# Varying a minibinder against a Pseudoalteromonas carboxyltransferase domain-containing protein

The surface covered by this minibinder consists mostly of loops, alongside several strands, and mixes aromatic rings and prolines with polar and charged groups. It belongs to a carboxyltransferase domain-containing protein from Pseudoalteromonas.

Target sequence, possibly one domain of the protein: MTNNKTYILGERALVIEIAQSTLTPQQQNKLFALHTWMREQKVFIDIVPAKTTITGYLMHSQDPEFWLEQMQVAWENIEPQEFKPTTHEIITHYGGQYGPDLEEVAQLLTLSAAQVIELHSSCTYQVKFLGFLPGFAYLGDLDKQLQLPRLASPRTHVPKGSVAIAEDLTAIYPSESPGGWRLIGHTSTNLFDHQLDTPSIFQPGDIVKFIPSKESAC

Starting binder, with 94 residues and four helices: GRRRFRRFLVPLRHPREIFENLRDQLREDEEEYPDLFRRNPELRRLNRRIRDMIRFLLDELDEMGPDHDGDFIVEIPEDDPRMIQAMRDILDVL

The predicted pose of the binder on its target:
């Protein structure tokens, strides 16, 4: 629990940063709890979680030094958030036109395409945070055997529903966008419903499983 | 004293096309679903933060000239946490 820094960035942004590339489950669940605690204090105009950080943007009436101390004390004492997670099963078409990078991923890892599919789909993933686009959920932890850097040359257009991997994360693109993650599959599951009060089907802490369709490429 | 800057490598080929497409997508999302963003201010803040960063990046590319088509470095003031956050958000996906 001493592997963290809290600091002020600019005049009014409070940051907690954990000095690890991948959080333990306990650390991740403490970040979820801290996010909730920060929201409950009602002193922030925005609270932005990321992979290993949370940034709180203080209201102008609030003392940054005071709230930095309160945030550090809260982090030191907070219990990991308890979840009753929703589990999402996502039907996924791997390979071919649905996963144009699957064969290259397999070659780089010295695996067959079938082995990549088995490794990706046999794990469960937690929603770590949402960001970048509405409904874009960062899922982890990707099996070490599947970990690769991003593409050297990002795509201008990644199709909506693309199932992708990069580093220790996997994700599903909720809408068409540019991106440099490696595309291994596709789902037609609707991830974002504009008519819901909470439009993303994924929330931090939820569990995601990828279920290969019978027609997935090998 | 003097403002300090954080340097970011933007490792892209054809960065202008990529940023223009992302800007257009994000603008169109807000135009198509205005009630959604009104009801979800955190989504609107995310959308606007990314678009503001893209505007900055396109301005930087304009200063480098119309023929620049590869990796580039930008400097963002360290005391501008919103812009630093937006740059990280973009780099996380690229």
């Amino acid at each position: 629990m001493t592997n963290n820094k809290t600091y002020i960035l600019g005049e009014r942004a409070l940051v907690i940063e954990i000095a690890q590339s991948t959080l333990t489950p306990q650390q991740q669940n403490k970040l979820f709890a801290l996010h909730t605690w920060m929201r409950e204090q009602k002193v922030f105009i925005d609270i932005v979680p990321a992979k290993t950080t949370i940034t709180g943007y203080l209201m102008h009436s609030q003392d940054p030094e005071f709230w930095l101390e309160q945030m550090q004390v809260a982090w030191e004492n907070i219990e990991p958030q308890e979840f009753k997670p929703t589990t999402h099963e996502i039907i996924t078409h791997y390979g071919g036109q649905y996963g144009p990078d699957l064969e290259e991923v397999a070659q780089l890892l010295t695996l067959s395409a079938a082995q990549v599919i088995e490794l990706h789909s046999s794990c469960t993933y937690q929603v770590k945070f949402l960001g970048f686009l509405p409904g874009f959920a960062y899922l982890g932890d990707l099996d070490k055997q599947l970990q690769l850097p991003r593409l050297a040359s990002p795509r201008t257009h990644v199709p909506k529903g693309s199932v992708a991997i990069a580093e220790d994360l996997t994700a599903i693109y909720p809408s068409e966008s540019p991106g440099g993650w490696r595309l291994i599959g596709h789902t037609s599951t609707n991830l974002f419903d504009h008519q819901l009060d909470t439009p993303s089907i994924f929330q931090p802490g939820d569990i995601v499983k990828f279920i290969p369709s019978k027609e997935s490429a090998c | 004293g003097r403002r300090r800057f954080r340097r970011f490598l933007v490792p892209l080929r054809h960065p202008r096309e990529i940023f223009e497409n992302l800007r257009d997508q994000l603008r169109e999302d807000e135009e198509e679903y205005p009630d959604l963003f009104r009801r979800n201010p955190e989504l609107r803040r995310l959308n606007r933060r990314i678009r503001d960063m893209i505007r900055f990046l396109l301005d930087e590319l304009d200063e480098m000239g119309p023929d620049h088509d590869g990796d580039f470095i930008v400097e963002i003031p360290e005391d501008d946490p919103r812009m630093i956050q937006a740059m990280r958000d973009i780099l996380d996906v690229l």

All structures and outcomes here are computed rather than measured, with effects on binding inferred from the modelled interfaces. Each candidate makes one mutation in the baseline, the best binder so far.

## Candidate 1: Asn21→Gln

Asn21, in the binder's first helix, rests against target Thr156. Lengthened to glutamine, it performs about the same in silico, and the baseline stands. Gln21 keeps that contact and also reaches target His157, but the extra reach of a similar amide apparently adds little.

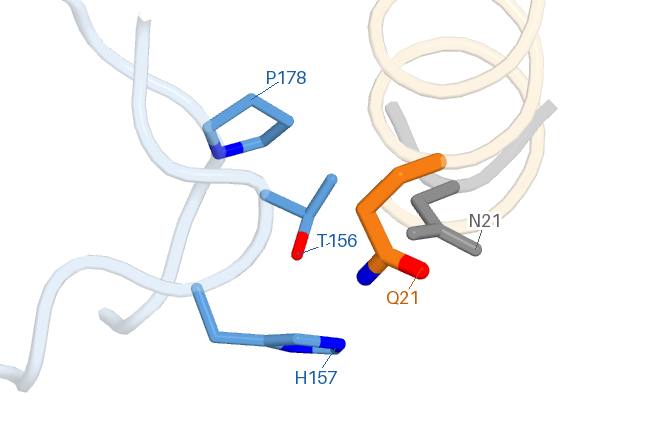
Asn21→Gln beside target Thr156, His157 and Pro178, with the old side chain gray, the new one orange and target residues blue. These views use one predicted model apiece and draw its polar contacts as dashes; the text goes by what most predictions agree on, which may be fewer bonds.

## Candidate 2: Leu91→Glu

In helix 4, binder Leu91 only grazes target Arg150. The glutamate candidate is level with the baseline in silico and is not kept. Although the charges are now complementary, Glu91 also just brushes the arginine and forms no salt bridge, probably because it lies too far away.

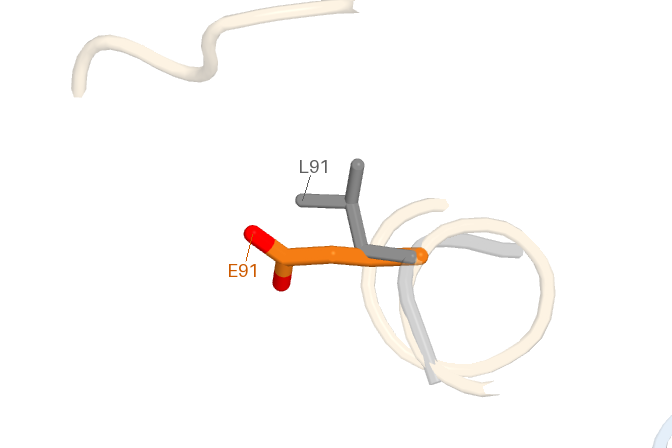
Leu91→Glu, with no target residue near enough to be drawn.

## Candidate 3: Pro81→Tyr

Binder Pro81, in helix 4, sits against target Leu9, Ala13 and Tyr57, and its backbone hydrogen-bonds to Tyr57. Tyrosine makes no clear difference in silico, so proline stays. Tyr81 still touches Ala13 and Tyr57 but gives up Leu9 and the hydrogen bond. These strands seem to accommodate a large ring without rewarding it.

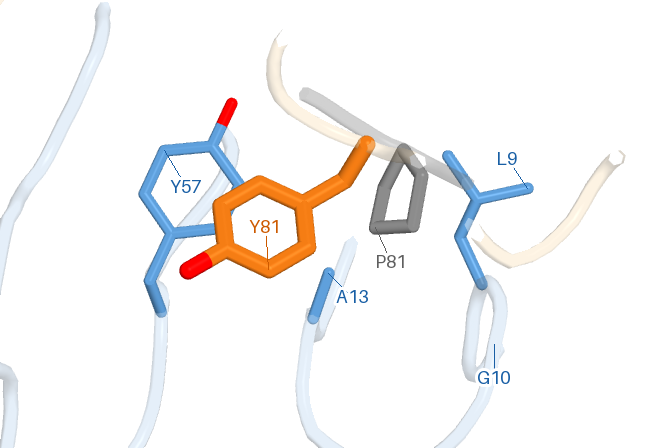
Pro81→Tyr among target Leu9, Gly10, Ala13 and Tyr57.

## Candidate 4: Asp92→Leu

Near the end of helix 4, binder Asp92 lies against target Tyr138, while its backbone hydrogen-bonds to target Arg150 and Trp181. The leucine candidate outperforms the baseline in silico and replaces it.

Leu92 preserves those interactions and adds target Phe129. A likely reason for the gain is that a hydrocarbon suits these aromatic neighbors, whereas a carboxylate pays a price for shedding water beside them. Shifts elsewhere may also count: binder Ile18 and Ile50 now meet target Pro154 and Phe132, respectively, while binder Pro81 loses its hydrogen bond.

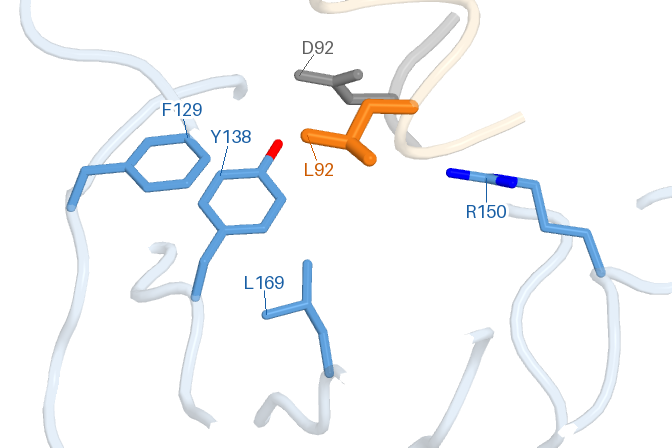
Asp92→Leu with target Phe129, Tyr138, Arg150 and Leu169.

## Candidate 5: Tyr33→Asn

Binder Tyr33, in the loop after helix 1, leans on target His194. With asparagine there, the design matches the baseline in silico, and the mutation is set aside. Asn33 still reaches His194, suggesting that this contact does not require a ring.

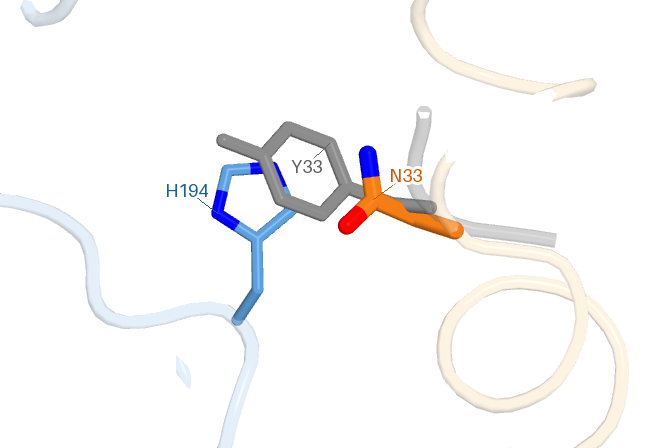
Tyr33→Asn next to target His194.

## Candidate 6: Glu78→Gln

From the loop before helix 4, binder Glu78 makes glancing contact with target Leu9. Swapping its acid for an amide leaves performance in silico essentially unchanged, and glutamate remains. Gln78 merely skirts target Leu9 and Gly10, so the charge is probably too peripheral to matter.

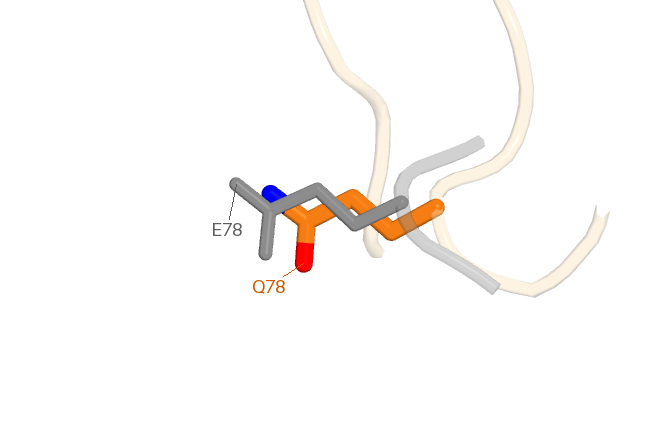
Glu78→Gln, with no target residue close enough to appear.

## Candidate 7: Pro81→Ile

In the current baseline, binder Pro81 still contacts target Leu9, Ala13 and Tyr57. Isoleucine neither outperforms nor underperforms it in silico and is not adopted. Ile81 holds on to Leu9 and Tyr57 but loses Ala13. Together with the tyrosine result, this suggests a patch that is indifferent to the exact shape of a largely nonpolar partner.

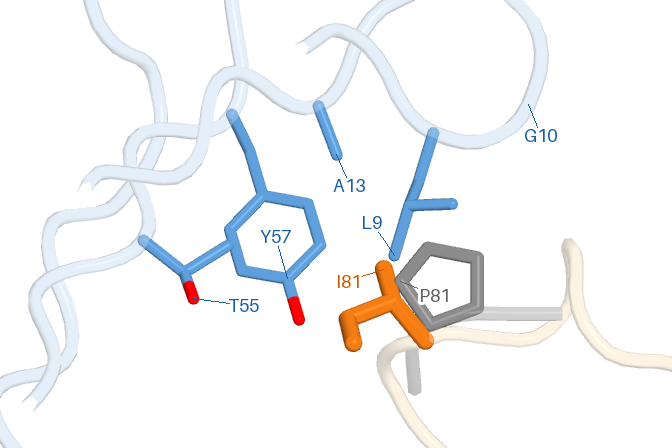
Pro81→Ile with target Leu9, Gly10, Ala13, Thr55 and Tyr57.

## Candidate 8: Arg13→His

Binder Arg13, in the loop before helix 1, scarcely reaches target Ser153. The histidine candidate roughly ties in silico, leaving the baseline as it is. His13 settles against Ser153 and hydrogen-bonds to it. Such a bond may simply replace one with water, for little net benefit.

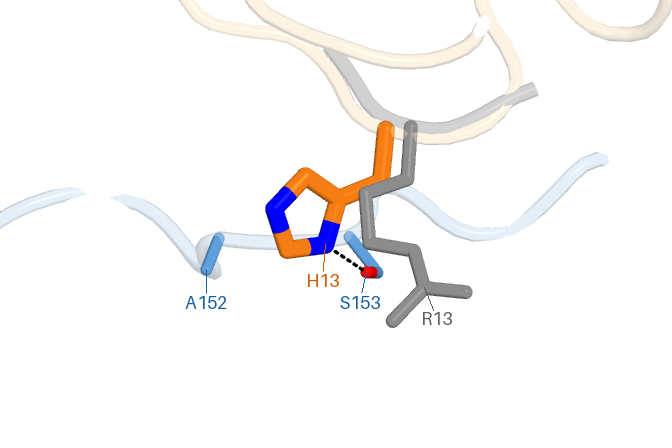
Arg13→His beside target Ala152 and Ser153.

## Candidate 9: Leu46→Tyr

In helix 3, binder Leu46 covers target Gly131 and Phe132. Tyrosine underperforms in silico, so leucine is retained.

Tyr46 touches the same residues and adds a hydrogen bond to the Phe132 backbone, and binder Glu42 gains a salt bridge to target Arg39. However, binder Ile50 loses contact with Phe132. The bulkier side chain may disturb nonpolar packing that is worth more than the new polar interactions.

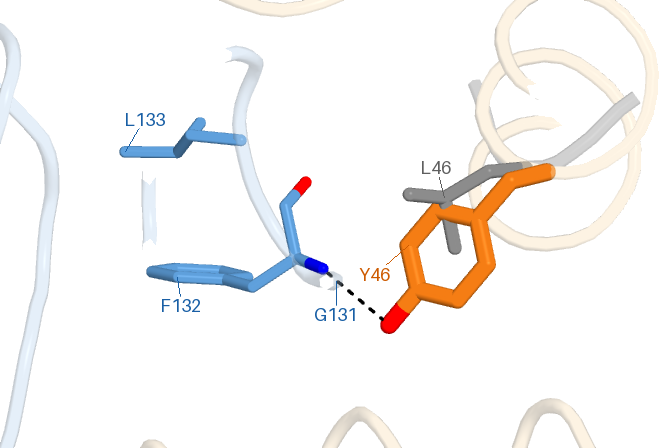
Leu46→Tyr against target Gly131, Phe132 and Leu133.

## Candidate 10: Val93→Phe

Binder Val93 ends helix 4, touching target Phe132 and Tyr138 and sharing a backbone hydrogen bond with target Gly180. Phenylalanine outperforms valine in silico and joins Leu92 in the new baseline.

The ring nestles among target Phe132, Leu133, Phe136 and Tyr173, and the residue's backbone now bonds to target Trp181. It plausibly fills a hydrophobic pocket that valine is too small to occupy fully. Helix 1 also adjusts: binder Leu26 meets target Phe132, and binder Asn21 hydrogen-bonds to the backbone of target Thr156.

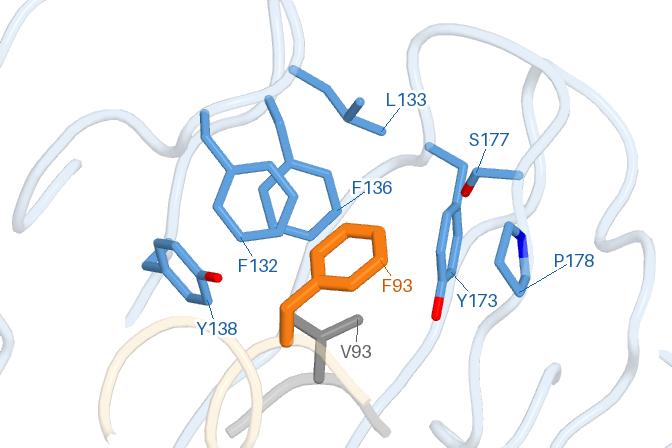
Val93→Phe among target residues including Phe132, Leu133, Phe136, Tyr138 and Tyr173.

## Candidate 11: Tyr33→Met

Binder Tyr33 now touches target Phe192 as well as His194. In silico, methionine is on a par with it, and the baseline holds. Met33 keeps only the His194 contact. As with asparagine, the aromatic ring at this loop position appears dispensable.

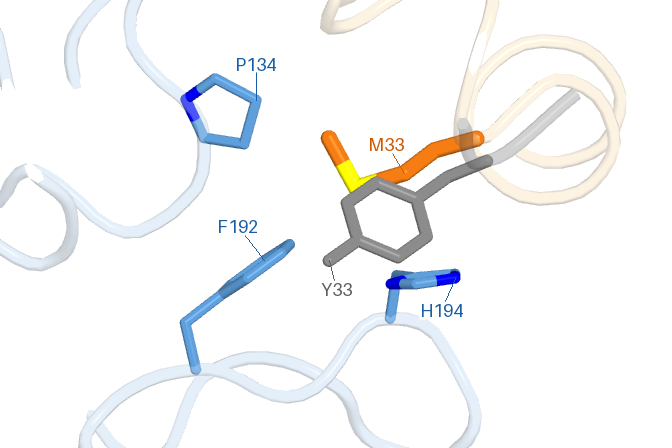
Tyr33→Met near target Pro134, Phe192 and His194.

## Candidate 12: Gln85→Leu

Midway along helix 4, binder Gln85 contacts target Val48 and hydrogen-bonds to target Tyr57. Leucine gives a comparable result in silico and is not carried forward. Leu85 lies against target Thr55 and Tyr57, and this packing may roughly offset the lost hydrogen bond.

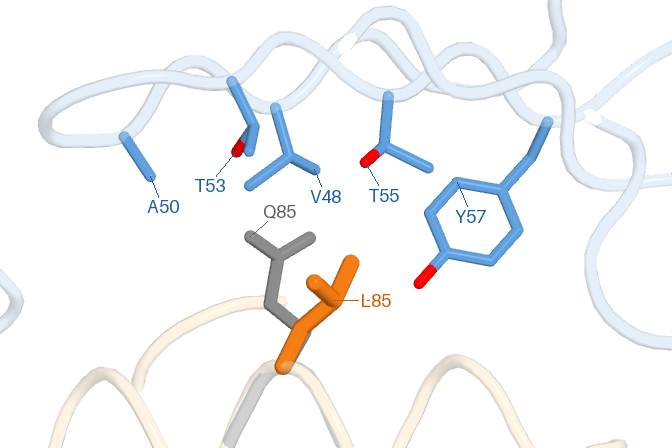
Gln85→Leu with target Val48, Ala50, Thr53, Thr55 and Tyr57.

## Candidate 13: Leu36→Lys

Binder Leu36, in helix 2, is tucked among target Pro134, Phe192, His194 and Pro199. With lysine in its place, the candidate underperforms in silico and is dropped.

Of that packing, Lys36 retains only Phe192, and it instead hydrogen-bonds to the backbone of target Asp193, Leu196 and Thr198. Binder Arg39 trades its bonds to the target backbone for a salt bridge with target Asp197. The new polar contacts probably cannot repay the lost hydrophobic fit and the cost of partly burying a charge.

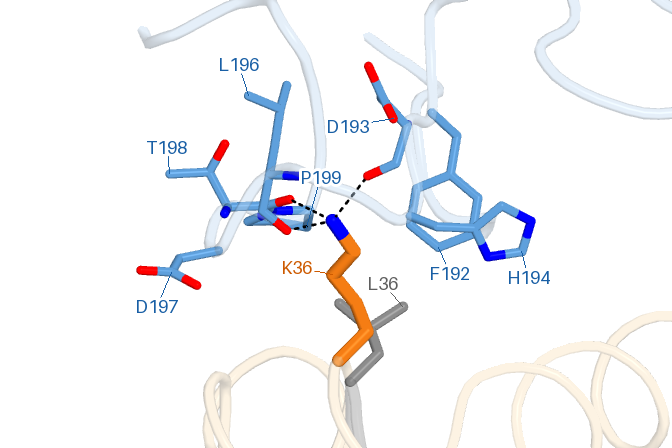
Leu36→Lys beside target residues including Phe192, Asp193, His194, Leu196, Thr198 and Pro199.

## Candidate 14: Glu17→Asn

On helix 1, binder Glu17 lies against target Thr156. Little changes in silico with asparagine, so glutamate stays. Asn17 hydrogen-bonds to Thr156 while binder Asn21 loses its bond to that residue's backbone, which may amount to an even exchange.

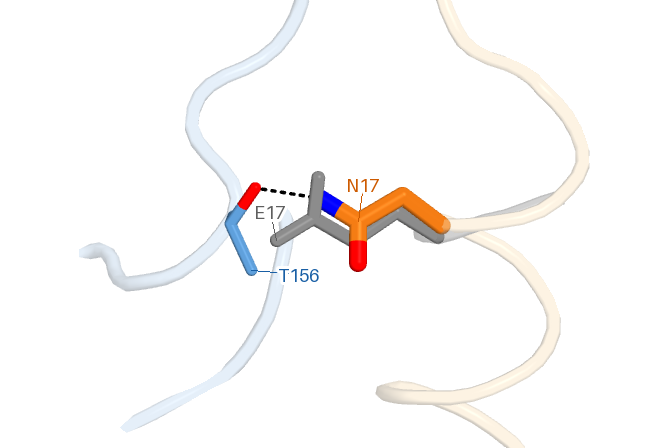
Glu17→Asn next to target Thr156.

## Candidate 15: Phe93→Tyr

Binder Phe93 sits among target Phe132, Leu133, Phe136 and Tyr173. Adding a hydroxyl leaves the design even with the baseline in silico, and phenylalanine is kept. Tyr93 maintains those contacts, touches target Pro178, and hydrogen-bonds to its backbone and to target Ser177. The shared ring likely supplies the benefit, with the hydroxyl's bonds just covering its removal from water.

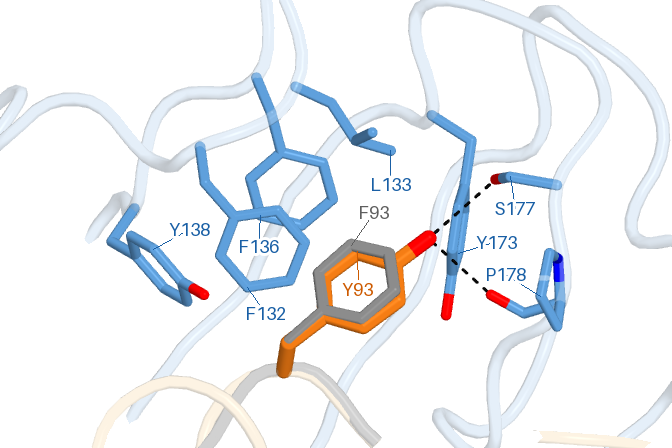
Phe93→Tyr among target residues including Phe132, Phe136, Tyr173, Ser177 and Pro178.

## Candidate 16: Tyr33→Thr

The ring of binder Tyr33 spans target Phe192 and His194. Threonine fares about equally in silico, and the baseline is unchanged. Thr33 keeps Phe192 but not His194. Since asparagine and methionine are also tolerated, this loop position seems to demand no particular side chain.

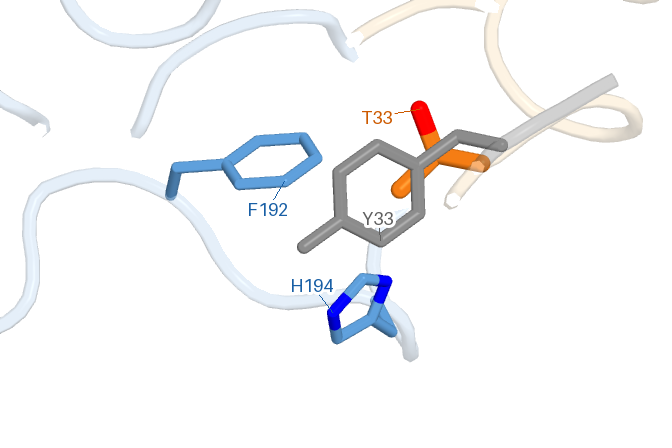
Tyr33→Thr beside target Phe192 and His194.

## The resulting design

The best design carries Asp92→Leu and Val93→Phe. It outperforms the starting binder by a wide margin in silico, and its interface is predicted with confidence.

Final sequence: GRRRFRRFLVPLRHPREIFENLRDQLREDEEEYPDLFRRNPELRRLNRRIRDMIRFLLDELDEMGPDHDGDFIVEIPEDDPRMIQAMRDILLFL

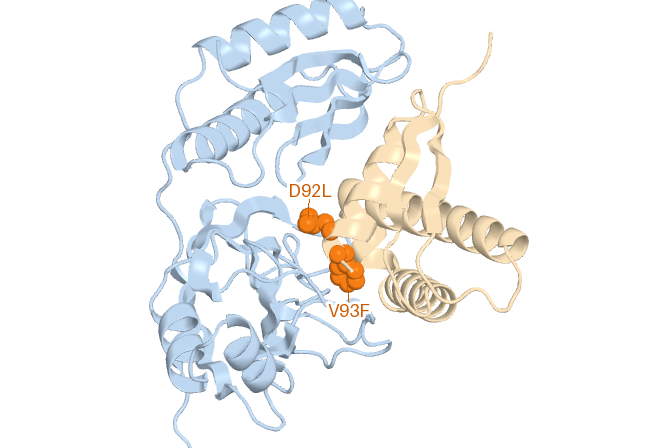
The whole final complex, with the target pale blue, the binder pale orange and the side chains from Asp92→Leu and Val93→Phe as orange spheres.

## What this target wants from a binder

The predictions favor substantial hydrophobic side chains at the end of helix 4. Binder position 92 prefers leucine to aspartate beside target Phe129 and Tyr138. Position 93 prefers an aromatic ring, phenylalanine or tyrosine, among target Phe132, Leu133, Phe136 and Tyr173. Backbone hydrogen bonds tie this end of the binder to target Arg150, Gly180 and Trp181.

The models also favor keeping leucine at binder position 36, against target Pro134, Phe192 and Pro199, and at position 46, against target Phe132. Binder Leu22, Leu26, Leu43 and Ile50 gather around that same phenylalanine, and binder Arg45 and Arg49 form salt bridges with target Asp46, though no candidate tests these residues.

Binder positions 13, 17, 21, 33, 78, 81, 85 and 91 accept the mutations tried with no clear change in predicted binding. What the predictions discourage is giving up nonpolar packing for extra hydrogen bonds, as happens with lysine at position 36 and tyrosine at position 46.